Student: The target is an SMI1/KNR4 family protein from Xanthomonas: MSEISDLIELISSRRDCIVLPVAREAEISSHLPADLKSFYEVCGGVELFTHAEYPLAVSAPNELHLSNEVIVGEINLGDITDSWVIVATGRSDEYVSLDTGAERLGWCYDSFWDRHGVAGSCPVIARSFSEFLRKSVECAGQRYYWLADGFQSYGDAYDD

The starting binder is a nanobody, numbered sequentially along its chain: QVQLQESGGGLVQAGGSLRLSCAASGRTLILRTMGWFRQAPGKEREFVTAIRVRDGSTNYADSVKGRFTISRDNAKNTAYLQMNSLKPEDTAVYYCAGSPFLNALEGGIADYWGQGTQVTVSS

How does it sit?

Tutor: Every structure and binding effect here is a model's prediction, not an experimental finding. In the binder's CDR1, R27 forms a salt bridge with target D93, L29 rests on target H65, E69 and V70, and I30 on target T89 and Y95. Binder R32 pairs with target E47 and E63 and hydrogen-bonds to the V58 backbone. In CDR3, F101 lies against target E47, P55, L56, A57, G90 and R91, L102 meets target E47, and D111 pairs with target R91. Each step makes substitutions in the template, the best binder so far, and is compared with it.

Student: Does the binder bind better with L to P at position 102?

Tutor: No, it is predicted to bind far worse. Leucine packs against target E47 and hydrogen-bonds to it through the backbone. With proline, no reliable pose emerges, perhaps because its ring restricts the loop and removes the backbone NH.

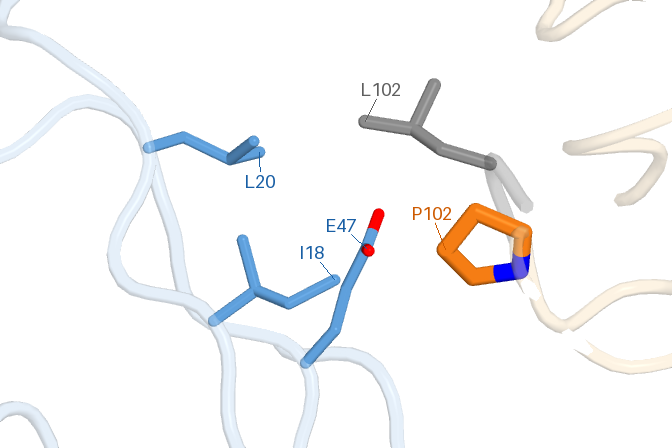
L to P at position 102 near target I18, L20 and E47, with the old side chain gray, the new one orange and target residues blue. The close-ups each come from a single predicted structure, whose polar contacts are dashed; the text goes by what most predictions agree on, which may be fewer bonds.

Student: How does F to E at position 101 affect complex formation?

Tutor: It is predicted to be strongly disfavoured, with no dependable pose. The ring's broad contact probably cannot be replaced by a carboxylate, especially beside acidic target E47.

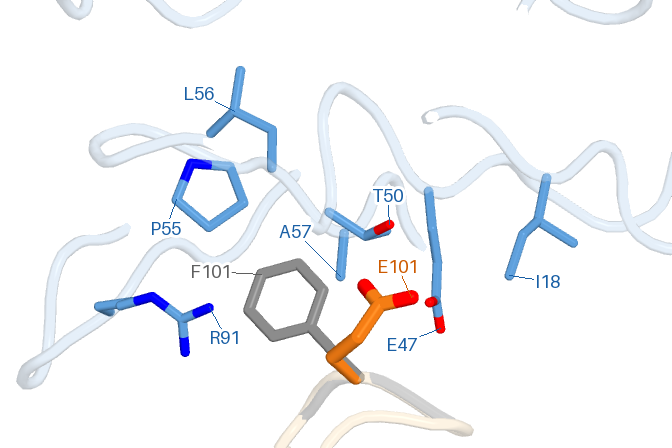
F to E at position 101, overlaid on the template's pose, near target E47, P55, A57 and R91.

Student: What's the binding outcome of F to Y at position 101 with I to L at position 109?

Tutor: A large predicted reduction, and the placement becomes uncertain. I109, in CDR3, only grazes target R91, so I suspect tyrosine's hydroxyl fits poorly, but neither substitution is isolated.

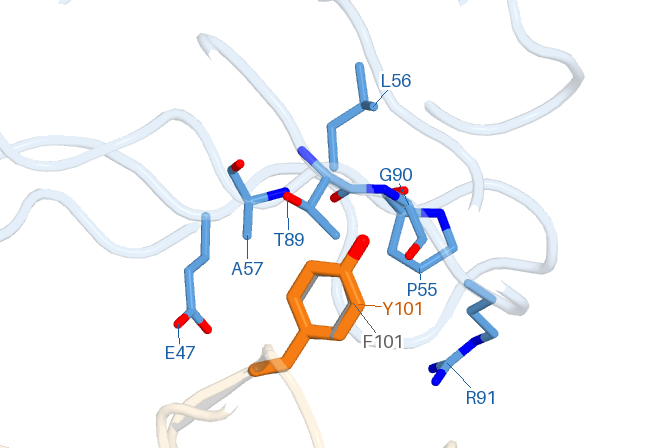
F to Y at position 101, overlaid on the template's pose, near target P55, L56, A57 and G90.

Student: With R to Y at position 32 and F to W at position 101, is the complex more or less stable?

Tutor: Much less stable, by prediction, with no convincing pose. Tyrosine cannot make arginine's salt bridges, and tryptophan may crowd the phenylalanine's site. Either could be responsible.

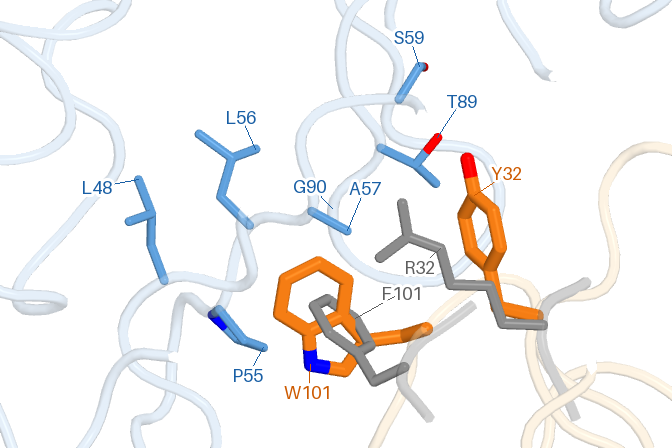
R to Y at position 32 and F to W at position 101, near target P55, L56, A57 and S59.

Student: Does N to Y at position 103 make it bind better?

Tutor: Yes, better in the prediction. This CDR3 asparagine hardly reaches target I18, whereas tyrosine packs against it, plausibly covering more of that nonpolar side chain. Y103 joins the template.

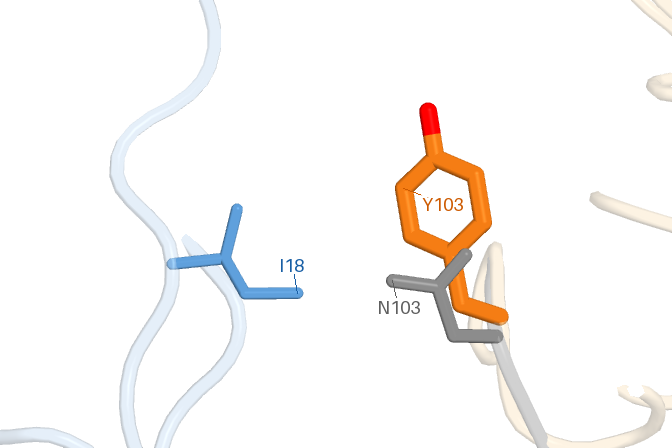
N to Y at position 103, beside target I18.

Student: Predict complex formation with R to H at position 32 and I to V at position 109.

Tutor: It is expected to be strongly disfavoured. Histidine hydrogen-bonds to target E63, but both salt bridges and the V58 bond disappear, and binder L102 stops packing on E47. V109 only skims the target, so the shorter, mostly neutral histidine is the likelier cause.

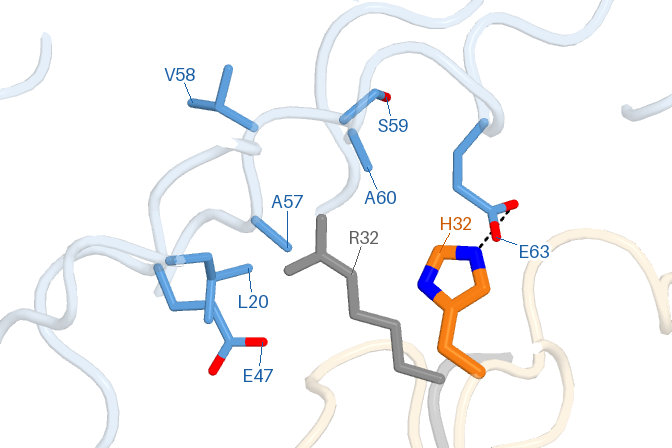
R to H at position 32, near target E47, V58 and E63.

Student: What's the outcome of L to F at position 102?

Tutor: A large drop in predicted binding. In this template, leucine packs on target L20 and E47. Phenylalanine keeps L20 and the backbone bond but loses the E47 packing, suggesting that a flat ring fits less well.

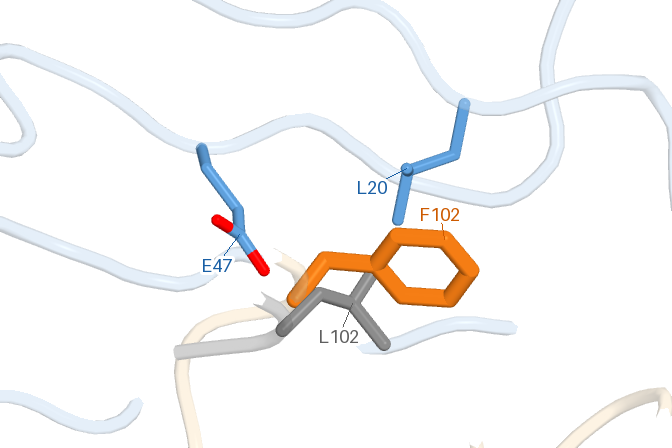
L to F at position 102, beside target L20 and E47.

Student: Would L to I at position 29 with R to Q at position 32 make the complex more or less stable?

Tutor: Much less stable in the model, which finds no trustworthy pose. Glutamine lacks the charge for the target's glutamates, and isoleucine's branching may disturb the fit around target V70. Their effects cannot be separated.

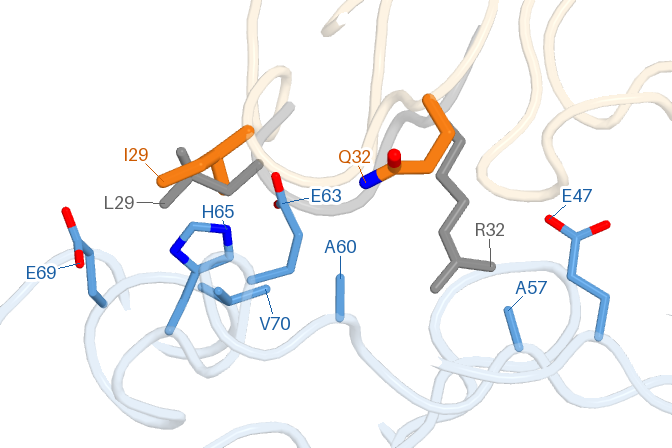
L to I at position 29 and R to Q at position 32, near target E47, E63, H65 and V70.

Student: Is binding better with R to S at position 32?

Tutor: No, it is predicted to be far worse. Serine scarcely reaches target E63, the salt bridges and V58 bond vanish, and binder L102 again loses its E47 packing. This substitution stands alone, so arginine itself appears to matter.

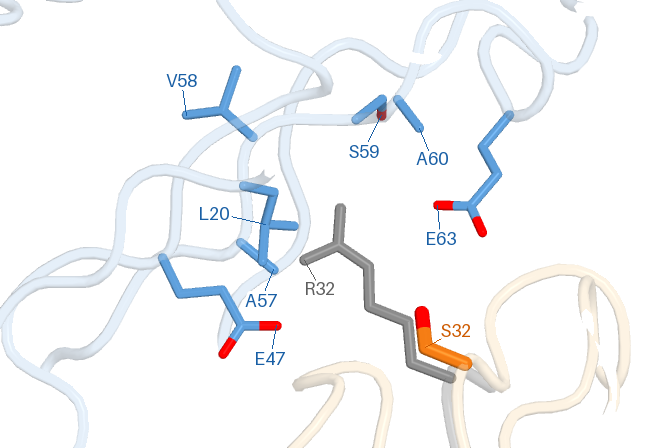
R to S at position 32, near target E47, V58 and E63.

Student: How does complex formation fare with L to F at position 29 and F to I at position 101?

Tutor: The prediction strongly disfavours it and gives no settled pose. Position 29 gains bulk beside the target's E69–V70 helix while position 101 loses its broad ring, and either might spoil the fit.

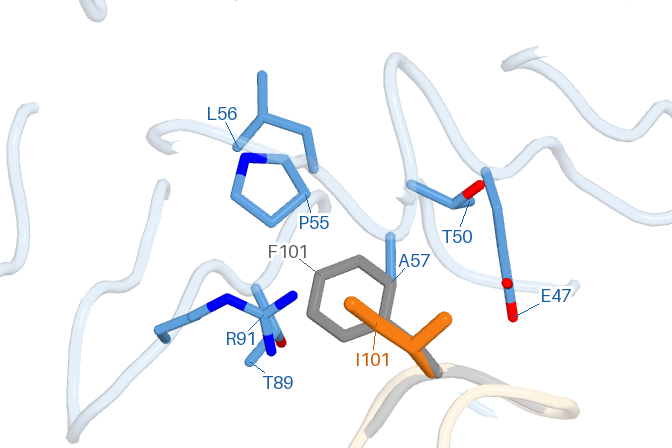
F to I at position 101, overlaid on the template's pose, near target P55, L56, A57 and R91.

Student: What's the outcome of R to K at position 27 with L to F at position 102?

Tutor: A reduction in predicted binding. Lysine keeps the salt bridge to target D93 but loses Y95 packing and the hydrogen bond to the I71 backbone. F102 again misses the E47 packing, while binder R54 gains contacts with target P21 and A23. The drop is milder than with F102 alone, so lysine cannot clearly be blamed.

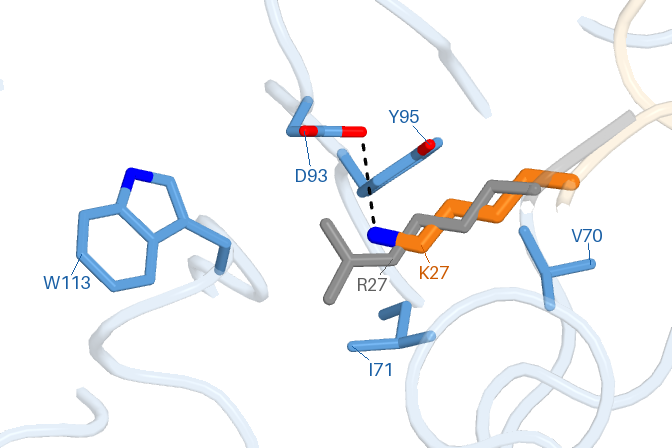
R to K at position 27, near target V70, I71, D93 and Y95.

Student: With L to I at position 102, is the complex more or less stable?

Tutor: About equally stable, as modelled, so the template keeps leucine. Isoleucine, similarly sized and nonpolar, preserves the contacts with target L20 and E47. Binder R54 gains a bond to the target's G44 backbone, while R32 loses its E47 and V58 links. The contacts don't settle why that loss is tolerated.

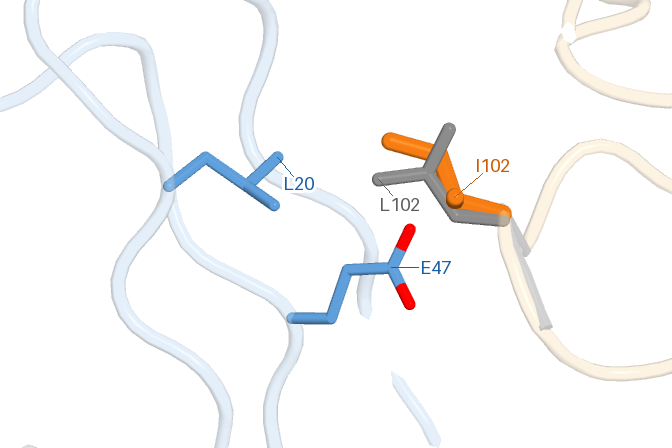
L to I at position 102, beside target L20 and E47.

Student: Does it bind better with I to T at position 30 and R to L at position 54?

Tutor: Yes, it is predicted to bind better. Threonine keeps the packing on target T89 and Y95, and position 54, in CDR2, touches the target only lightly before and after. Binder L29 gains a backbone bond to target H65, while R27 loses its V70 packing. Neither substitution can take sole credit, and both enter the template.

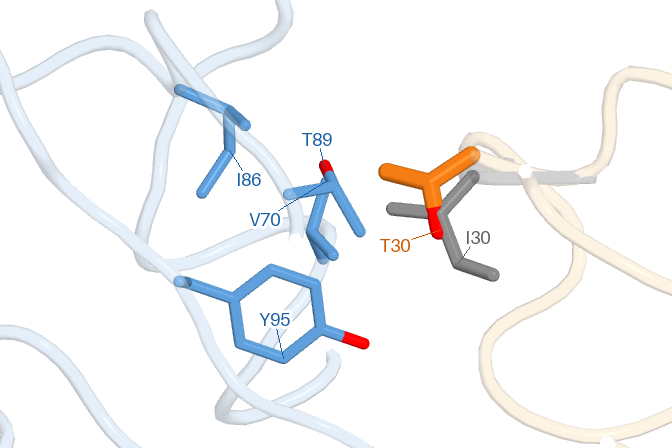
I to T at position 30, near target V70, T89 and Y95.

Student: Predict complex formation with T to A at position 28 and Y to N at position 112.

Tutor: It is predicted to be favoured. Position 28, in CDR1, has no steady contact either way, and position 112, in CDR3, gives up a hydrogen bond to target D93. However, binder R27 and T30 now pack on target V70, and R32 on E47, so the loops may settle better. Both substitutions carry forward.

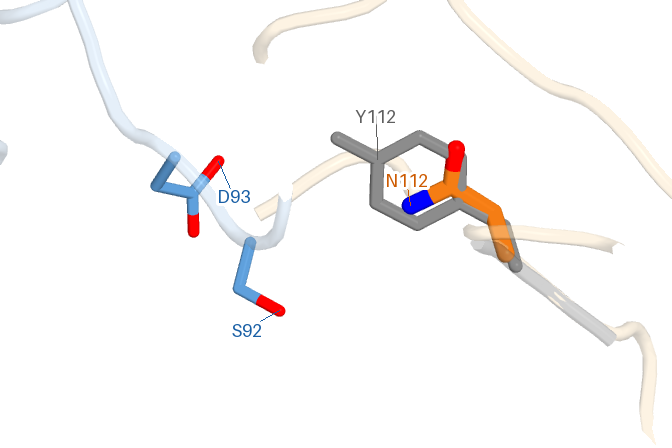
Y to N at position 112, near target S92 and D93.

Student: What's the outcome of R to M at position 32?

Tutor: A large predicted reduction. Methionine still packs on target E63 but loses both salt bridges and the V58 bond. Length without arginine's charged, hydrogen-bonding tip seems insufficient.

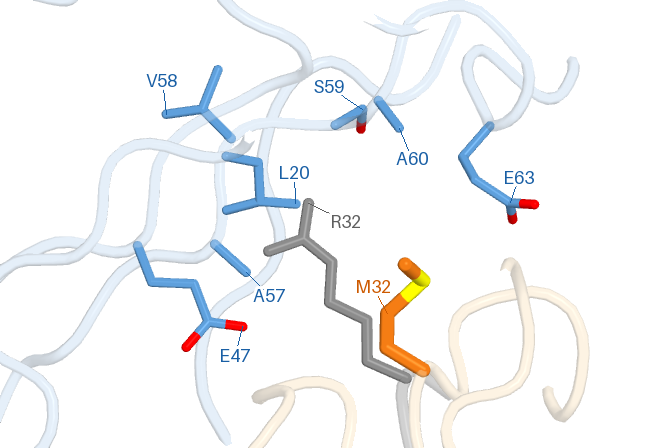
R to M at position 32, near target E47, V58 and E63.

Student: Would R to Y at position 27 with L to N at position 102 leave the complex more or less stable?

Tutor: Much less stable, the model predicts. Tyrosine abandons target V70, I71, D93 and Y95 and merely brushes E69. Asparagine adds a hydrogen bond to target E47 but loses the packing there and on L20. Binder Q1 and L54 also lose their contacts with target D93 and E63, respectively. Both substitutions may contribute.

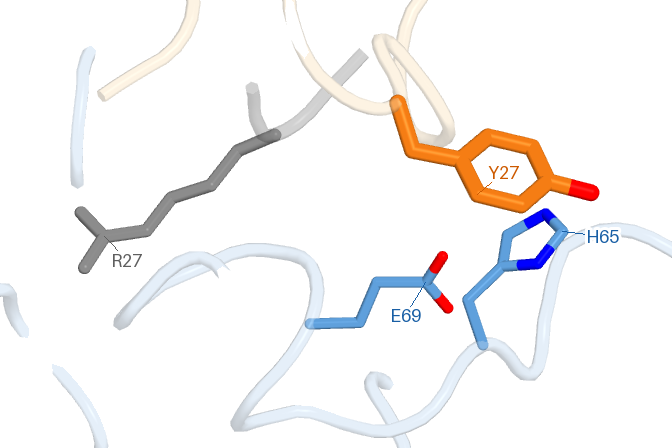
R to Y at position 27, with the old binder overlaid on the new pose, near target H65 and E69.

Student: Does it bind better with T to I at position 30?

Tutor: No, predicted binding is about the same, so threonine stays. Isoleucine keeps target Y95 but loses V70 and T89. This hints that L54 drove the earlier joint gain, though the template has since changed.

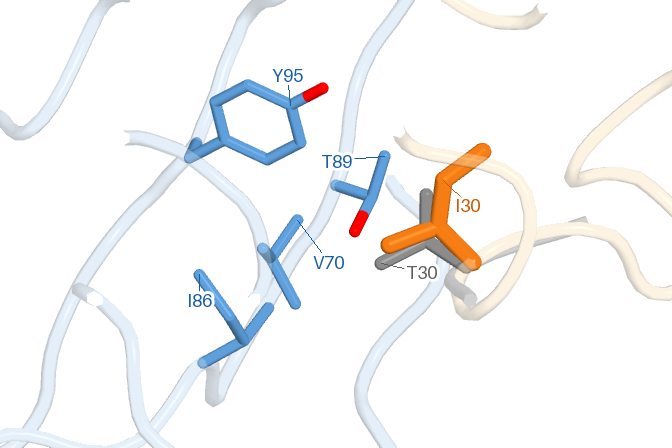
T to I at position 30, near target V70, T89 and Y95.

Student: Which design comes out best?

Tutor: The template carrying A28, T30, L54, Y103 and N112 has a confidently modelled interface and is predicted to bind far better than the start: QVQLQESGGGLVQAGGSLRLSCAASGRALTLRTMGWFRQAPGKEREFVTAIRVLDGSTNYADSVKGRFTISRDNAKNTAYLQMNSLKPEDTAVYYCAGSPFLYALEGGIADNWGQGTQVTVSS

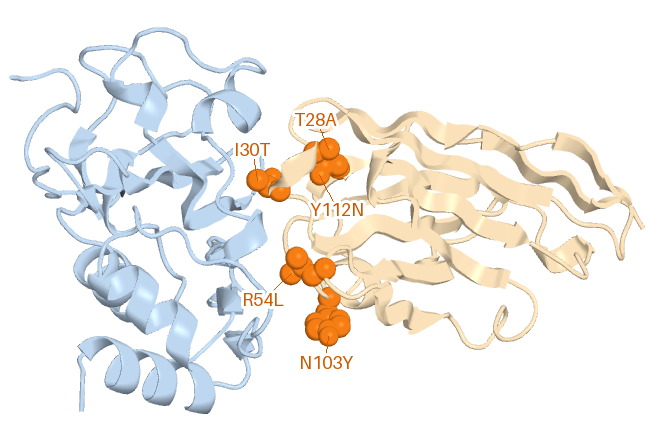
The final complex, with the target pale blue, the binder pale orange and side chains that differ from the start as orange spheres.

Student: So what does this target want from a binder?

Tutor: The predictions favour arginine at binder position 32, facing target E47 and E63, and phenylalanine at 101, against the P55–A57 stretch. Position 102 suits leucine or isoleucine against target L20 and E47, and 103 suits tyrosine over target I18. They also support keeping R27 by target D93 and L29 by target V70, though these change only in paired substitutions. Position 30 accepts threonine or isoleucine, and A28, L54 and N112 are favoured only as parts of pairs. The predictions argue against removing the charge at 32, replacing F101, or putting proline or phenylalanine at 102.